An arginine flanked by serines and a tryptophan gave this site its character. It belonged to the target, a bacterial GFA family protein (possibly just one domain of it), and the binder was a three-helix minibinder of 70 residues.

Target sequence: MGCARRDWRNNNFRAGFREHRCTGDPRMQDYPEKLTGGCLCGAVRFETTMKPFKVSYCHCESCRKATAAPVLAILLFYEGGVRFTRGEPKRYESSPGVFRGHCSVCGSPLSWEGIWHDKPIIEVYVASLDDPEACSPDRHAFIDERLSWFDVADDLPRYSGTSPES

Starting binder: QRRRQLEELREEIEEARRFANGHYQEQFQLLLRRIDFDEDADPEEILRKFERVRDRHERDIREYFGEELQ

Predicted starting complex, target first:
């Protein structure tokens, strides 16, 4: 039943238009270190200071509710990888220790903060980038929560939950 | 009877959320909100959803450690 070890007690899961090669392509994850973006109204701006360690579609229900969109394209960074250069998001604690940020002026969803395998991370979204073409997702997370009427035509790996860190 | 089933389920979901990784934290939280705010919540439906999320989360954790942590 409900005991703490149950959570981990059981200890113990691939690019369309330019190259169609297996994992291990030397250029597969050549994301820029510096990206800029912000909200619709310009009151909140950010820049990145490192490469994202993962760029993924997420189909999960919480992402859909937080953005009112059928899917979210996410850039994931370890702590310190995103700096707000104008304003900062207003934070909503969506679960204990988990924060979703949004612009308090225009409402744009901007960020997610939480813990991933005992490390603090921050997420920002591809659609908020000044150049959203610079960072296309290379996998789908939580594919089993995809809305049945929405599909993305690609050959990317699809994971029922989170994808392995690459 | 229904309310009692939901309260027992709530305790189990709260335990899972406390140790949840990443976006799983909010997925369990959404189930808790359904128990709290949906007077017509069906315990069997919530249990099925909880079990799917929990099993998926446990699988992710095993795969993470099974890859020798990168």
């Amino acid at each position: 039943m409900g005991c703490a070890r149950r959570d981990w007690r059981n200890n113990n899961f691939r690019a369309g238009f330019r190259e169609h090669r297996c994992t291990g392509d030397p250029r597969m994850q050549d994301y820029p270190e510096k990206l800029t973006g912000g909200c619709l109204c310009g009151a909140v701006r950010f820049e990145t200071t490192m490469k994202p360690f993962k760029v993924s579609y997420c189909h999960c229900e919480s992402c859909r509710k937080a953005t009112a969109a059928p899917v979210l394209a996410i850039l994931l960074f370890y702590e310190g990888g995103v700096r707000f250069t104008r304003g900062e998001p207003k934070r909503y604690e969506s679960s204990p220790g988990v924060f979703r940020g949004h612009c308090s002026v225009c409402g744009s969803p901007l960020s997610w903060e939480g813990i991933w395998h005992d490390k603090p991370i921050i997420e920002v979204y591809v659609a908020s980038l000044d150049d959203p073409e610079a960072c296309s997702p290379d996998r789908h997370a939580f594919i089993d929560e995809r809305l049945s009427w929405f599909d993305v035509a690609d050959d990317l790996p699809r994971y029922s939950g989170t994808s392995p860190e690459s | 009877q229904r309310r009692r089933q939901l309260e027992e389920l709530r305790e189990e979901i709260e335990e899972a959320r406390r140790f949840a990784n990443g976006h799983y934290q909010e997925q369990f939280q959404l189930l808790l909100r359904r128990i709290d705010f949906d007077e017509d919540a069906d315990p069997e439906e919530i249990l099925r959803k909880f079990e799917r999320v929990r099993d998926r989360h446990e699988r992710d954790i095993r795969e993470y450690f099974g890859e020798e942590l990168q």

At the start, binder E26 on helix 2 formed a salt bridge with that arginine, target R100, and hydrogen bonds with target S62, S94 and W112. Binder H23 lay against target W112, E123 and F142, while helix 3 reached target H117 and the loop around T162.

All structures and changes in binding here were computed, and none was measured. Each mutant was made from the working design, meaning the best binder so far, and compared with it.

## Mutant 1

The mutations were A to P at position 16, N to D at 21, L to Y at 30 and Y to E at 64, and they gave a large predicted loss. Binder D21 lost the asparagine's hydrogen bonds to target H117, and E64 only grazed the histidine that the tyrosine had rested on. Binder Y30 gained a hydrogen bond to target E61, but the whole binder shifted. Proline may also have distorted helix 1.

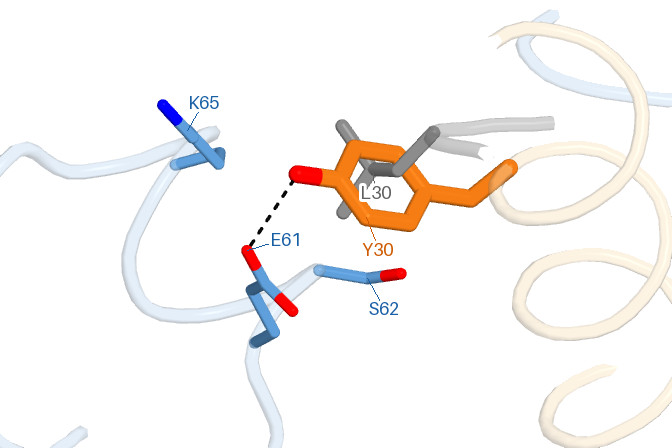
L to Y at position 30, with the old side chain gray, the new one orange, and target E61, S62 and K65 blue. In every panel, a dashed line is a polar contact in that particular model; the text follows the consensus of the predictions, so the two can differ.

## Mutant 2

Combining E to Y at position 15, N to L at 21, E to K at 26 and E to Y at 58 ranked far worse. The model could not place the binder reliably. Positions 15 and 58 had made no steady contact, so likelier causes were a lysine facing the like charge of target R100 and a leucine unable to hydrogen-bond to target H117.

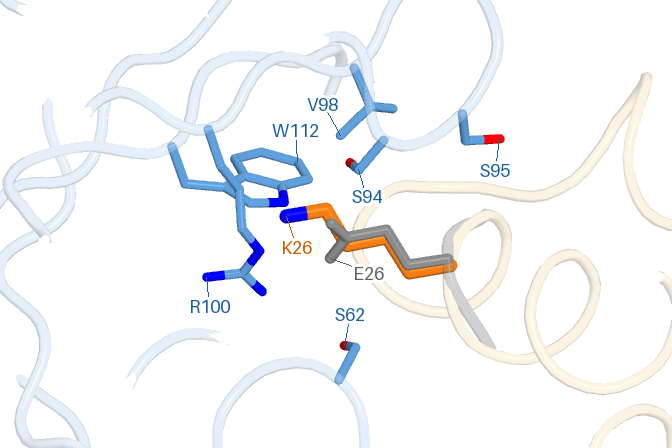
E to K at position 26, overlaid on the earlier pose, with target S62, S94, R100 and W112.

## Mutant 3

E to V at position 12, R to I at 56, I to P at 61 and E to K at 63 were strongly disfavored by the calculation. No dependable complex emerged. Isoleucine could not keep binder R56's salt bridge to target E145, but proline was an obvious suspect too: it lacks the backbone NH that a helix needs, and it fell within helix 3.

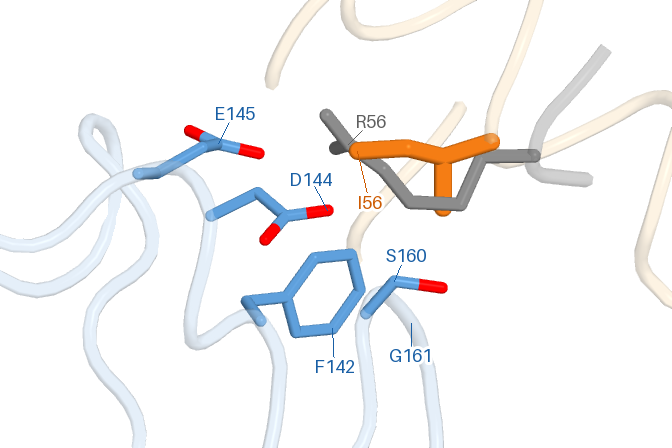
R to I at position 56, with target F142, E145, S160 and G161.

## Mutant 4

A to N at position 16 left the ranking about the same and was not kept. Neither side chain at this helix 1 position made steady contact with the target.

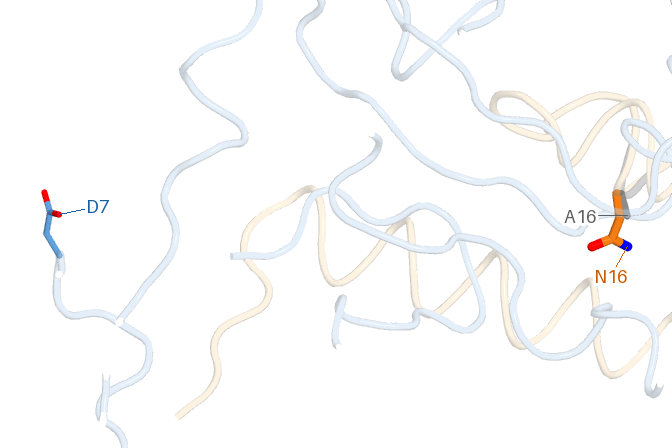
A to N at position 16, with target D7.

## Mutant 5

F to Y at position 65 produced a predicted gain. The phenylalanine on helix 3 had no steady partner, whereas the tyrosine hydrogen-bonded to target H117. Next door, binder Y64 gained a bond to target E165. Since the only addition was a hydroxyl, the gain probably came from letting the ring reach a polar neighbor. Y65 entered the working design.

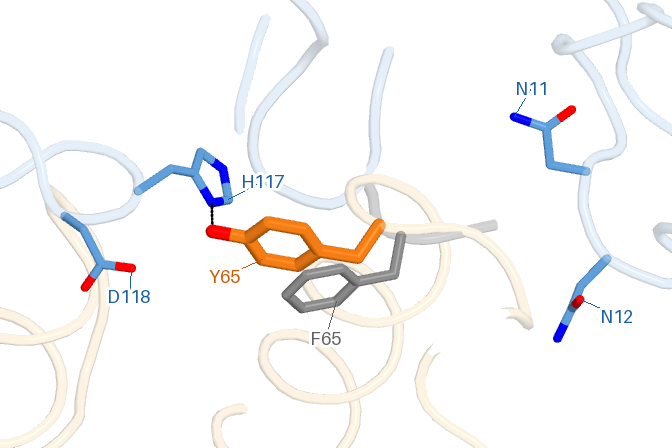
F to Y at position 65, with target N11, N12, H117 and D118.

## Mutant 6

With V to T at position 53, the score was essentially level. This helix 3 position engaged the target with neither residue, and valine stayed.

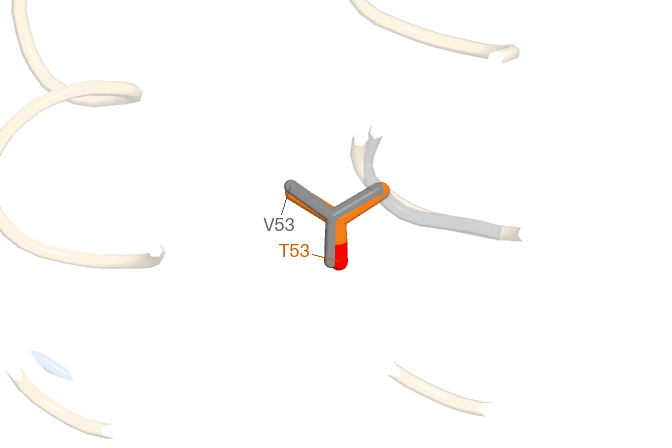
V to T at position 53, with no target residue near enough to draw.

## Mutant 7

N to Q at position 21 was neither favored nor disfavored. In the loop before helix 2, the longer amide kept a bond to the backbone of target H117 and reached target D118. Meanwhile, binder R56 lost contact with target S160 and G161, so the changes may have cancelled. The working design retained N21.

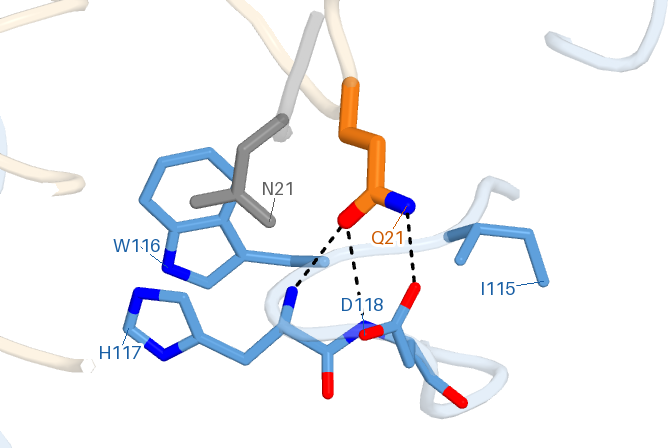
N to Q at position 21, with target I115, W116, H117 and D118.

## Mutant 8

Y to S at position 24, R to V at 56, D to Q at 60 and Y to H at 64 made the binder much less likely to bind, by the model. Target F142 had been covered by binder Y24 and R56, but serine scarcely reached it and valine did not. The salt bridge to target E145 went too, as did binder N21's bonds to target H117. Uncovering the hydrophobic ring was one plausible cost.

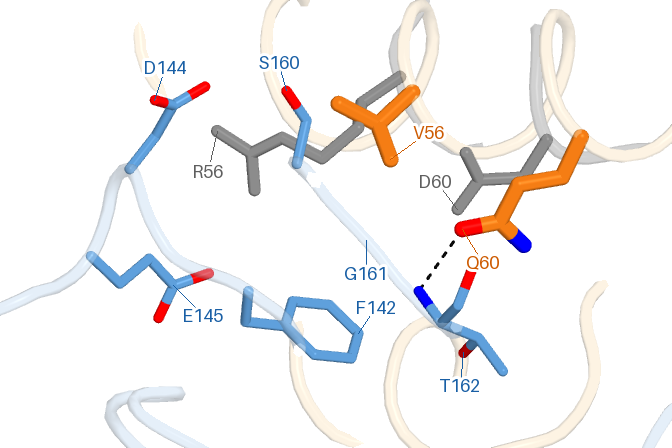
R to V at position 56 and D to Q at 60, with target F142, E145, S160 and T162.

## Mutant 9

This mutant carried N to Q at position 21, Q to N at 25, R to N at 33 and Y to H at 64, and was far inferior by the score. Its placement on the target was uncertain. Binder R33 had bonded to the backbone of target S94, perhaps too far away for asparagine, and histidine may have replaced Y64 poorly against target H117 and E165.

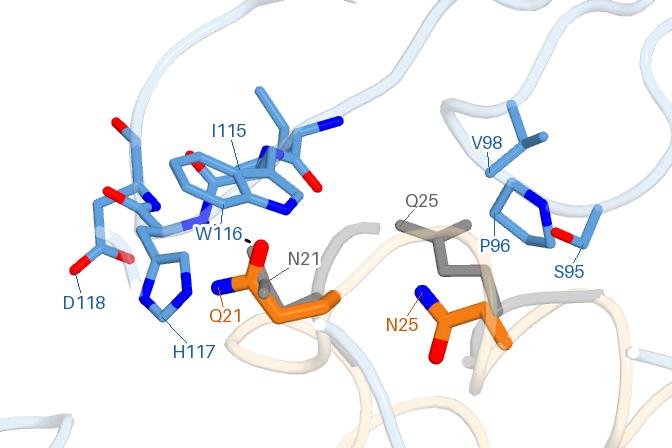
N to Q at position 21 and Q to N at 25, with target S95, V98, W116 and H117.

## Mutant 10

R to A at position 4, N to Q at 21, Q to N at 25 and R to N at 56 ranked about even with the working design and were not adopted. Binder Q21 again reached target D118, N25 bonded to target S95, and N56 bonded to target S160 while giving up the salt bridge. Because Q21 and N25 were tolerated here, suspicion for mutant 9 fell on positions 33 and 64.

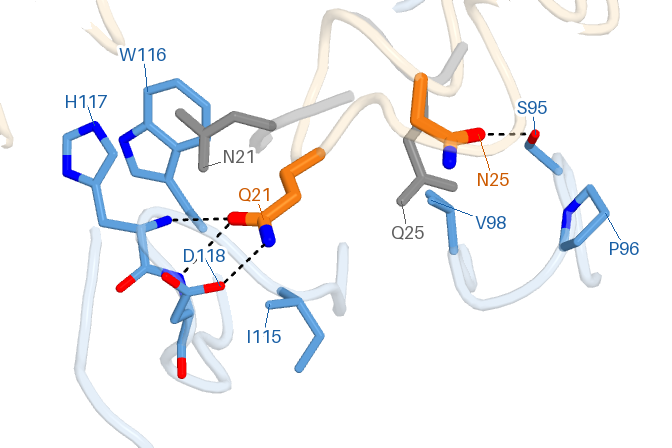
N to Q at position 21 and Q to N at 25, with target S95, V98, H117 and D118.

## Mutant 11

R to V at position 17, H to Q at 23, E to A at 26 and R to M at 33 brought a large predicted loss. The model found no convincing arrangement. Alanine could supply none of binder E26's side-chain bonds around target R100, and glutamine removed the ring lying against target W112 and F142. Either could have mattered, as could the two lost arginines.

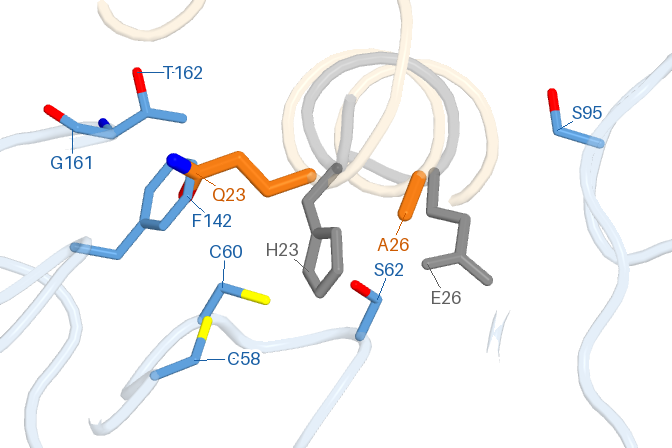
H to Q at position 23 and E to A at 26, overlaid on the earlier pose, with target S62, S95 and F142.

## Mutant 12

Q to N at position 1, E to L at 14, Q to N at 25 and R to A at 56 were favored by the calculation, and all were carried forward. Binder N25 exchanged contact with target V98 for a hydrogen bond to S95. Binder A56 touched only target S160, while Y24 gained contact with target G161 and a bond to the T162 backbone, possibly using room the arginine had left.

Binder N21 lost its bonds to target H117, so these, like R56's salt bridge, appeared dispensable. Positions 1 and 14 made no steady contact, but no single mutation could be credited.

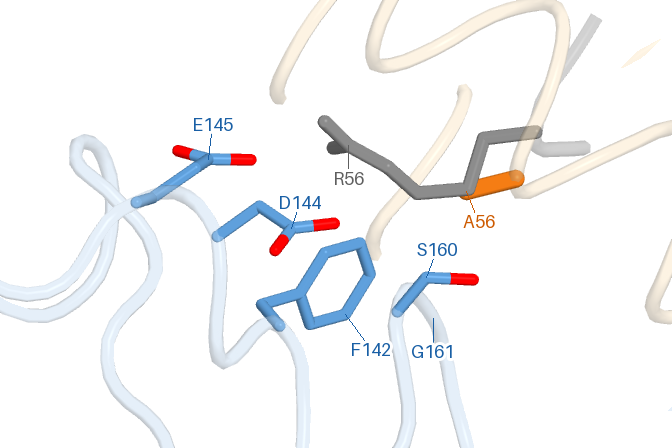
R to A at position 56, with target F142, E145, S160 and G161.

## Mutant 13

Together, Y to E at position 24, N to D at 25, Q to F at 29 and I to V at 61 ranked worse. Binder D25 and F29 preserved the contacts with target S95. Binder E24 still met target F142 and T162 but no longer G161, and R17 came away from target P96. A carboxylate probably suited the surface of F142 less than an aromatic ring did, though the contacts changed only modestly.

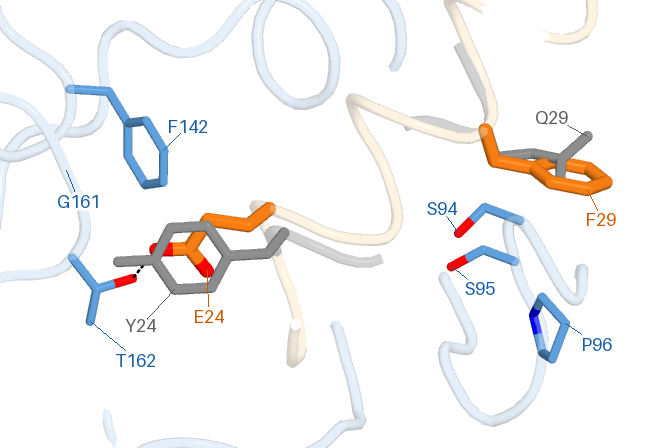
Y to E at position 24 and Q to F at 29, with target S95, F142, G161 and T162.

## Mutant 14

F to H at position 37 yielded no appreciable predicted change. This part of helix 2 had no steady target contact before or after, and F37 remained.

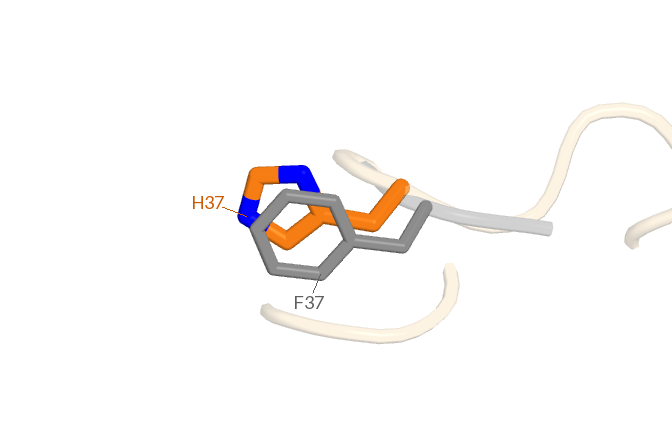
F to H at position 37, with no target residue within drawing range.

## Mutant 15

After E to Q at position 26, Q to N at 27, R to K at 33 and Y to R at 65, the binder was far inferior by the score. Binder N27 kept the glutamine's contacts. Neutral Q26 still hydrogen-bonded to target R100 but could not form a salt bridge. Binder K33 lost the bonds to target Y92 and S94, and R65 lost those to target H117 and D118. The damage may therefore have been spread across the interface.

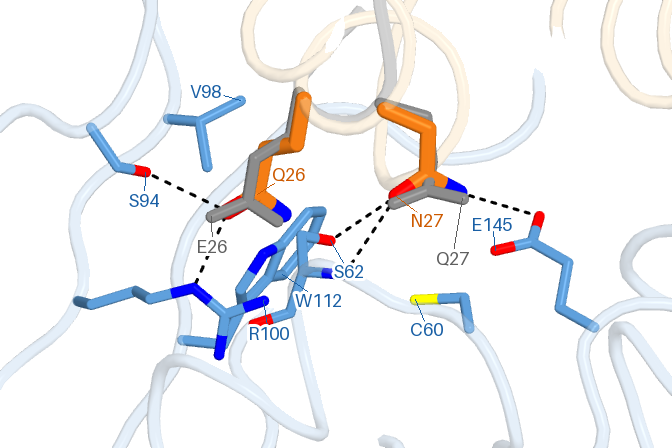
E to Q at position 26 and Q to N at 27, with target S62, R100, W112 and E145.

## Mutant 16

Y to L at position 24, E to L at 26, Q to Y at 29 and Y to N at 64 ranked far worse, leaving no trustworthy binding geometry. Leucine at 26 offered nothing to the polar groups of target S94, R100 and W112. Asparagine at 64 was probably too small to replace a tyrosine that had lain against target W116 and H117 while bonding to K119 and E165.

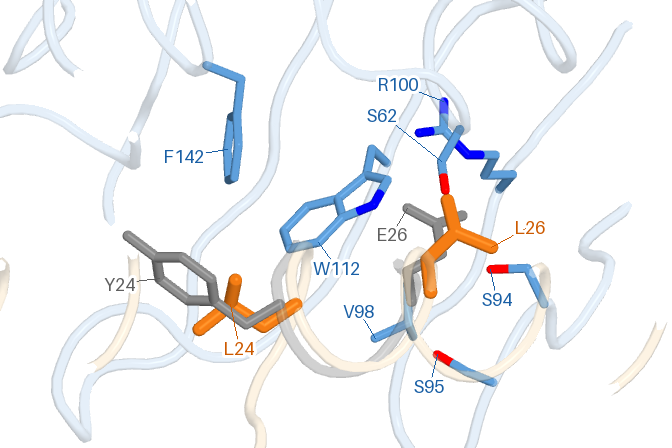
E to L at position 26 and Y to L at 24, overlaid on the earlier pose, with target S94, R100, W112 and F142.

## Mutant 17

L to F at position 30 left the binder about as likely to bind, by the model. Both side chains rested against target E61 and K65, suggesting that the extra bulk added little. Leucine was kept.

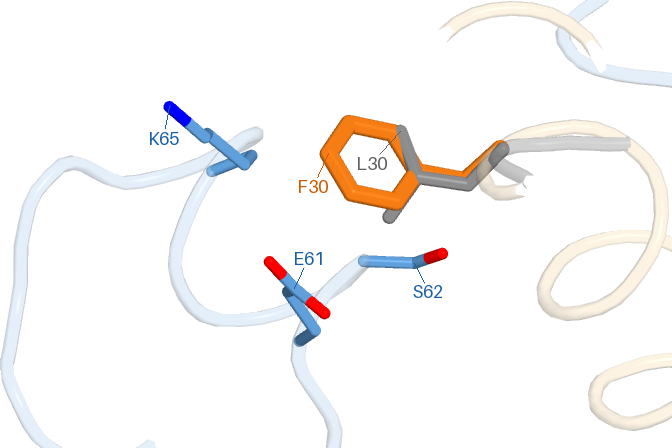
L to F at position 30, with target E61, S62 and K65.

## Mutant 18

N to K at position 25, E to D at 26, D to N at 60 and Y to R at 65 resulted in a predicted loss. Binder D26 held the salt bridge with target R100, but the shorter side chain no longer lay against S62 and V98. Binder K25 traded its bond to target S95 for packing, and N60 kept its hydrogen bonds. Binder R65 again found no steady partner, so positions 25, 26 and 65 could each have contributed.

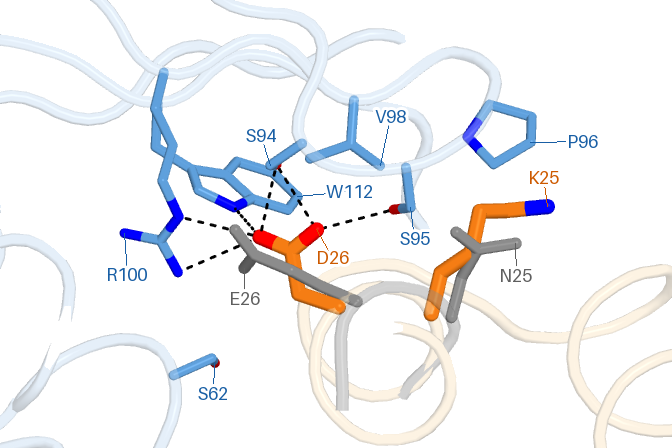
E to D at position 26 and N to K at 25, with target S94, S95, V98, R100 and W112.

## The resulting design

The best design was mutant 12, which ranked better than the start. It carried Q to N at position 1, E to L at 14, Q to N at 25, R to A at 56 and F to Y at 65.

Final binder: NRRRQLEELREEILEARRFANGHYNEQFQLLLRRIDFDEDADPEEILRKFERVRDAHERDIREYYGEELQ

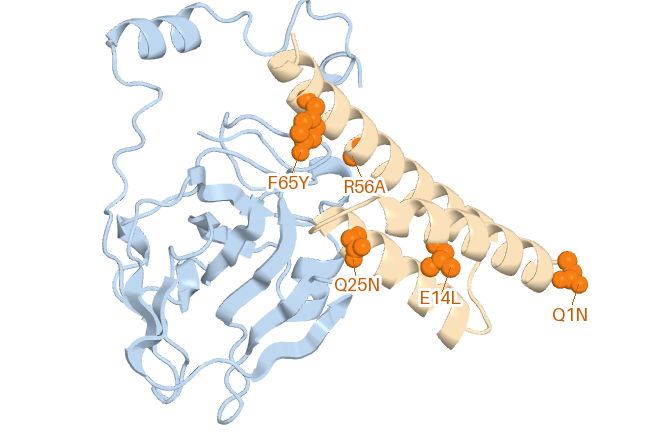
The final complex, with the target pale blue, the binder pale orange and the side chains that differ from the start as orange spheres.

The predictions favored a binder anchored by glutamate at position 26, with the charge to pair with target R100 and the length to fill the space around it. Every mutant that replaced it ranked worse, although none changed it alone. The same caution applied to the ring side chains of binder H23 and Y24 against target F142, and to the long reach of binder R33 toward target Y92 and S94.

On helix 3, the calculation favored tyrosines at 64 and 65, which offered both rings and hydroxyls to the region around target H117. Y65 was the only gain traced to a single mutation. Alanine sufficed at binder position 56, either amide served at 21 and 25, and leucine or phenylalanine fitted at 30. The disfavored combinations were those that put proline in a helix, took away the interface rings, or reversed, neutralized or shortened the acid facing target R100.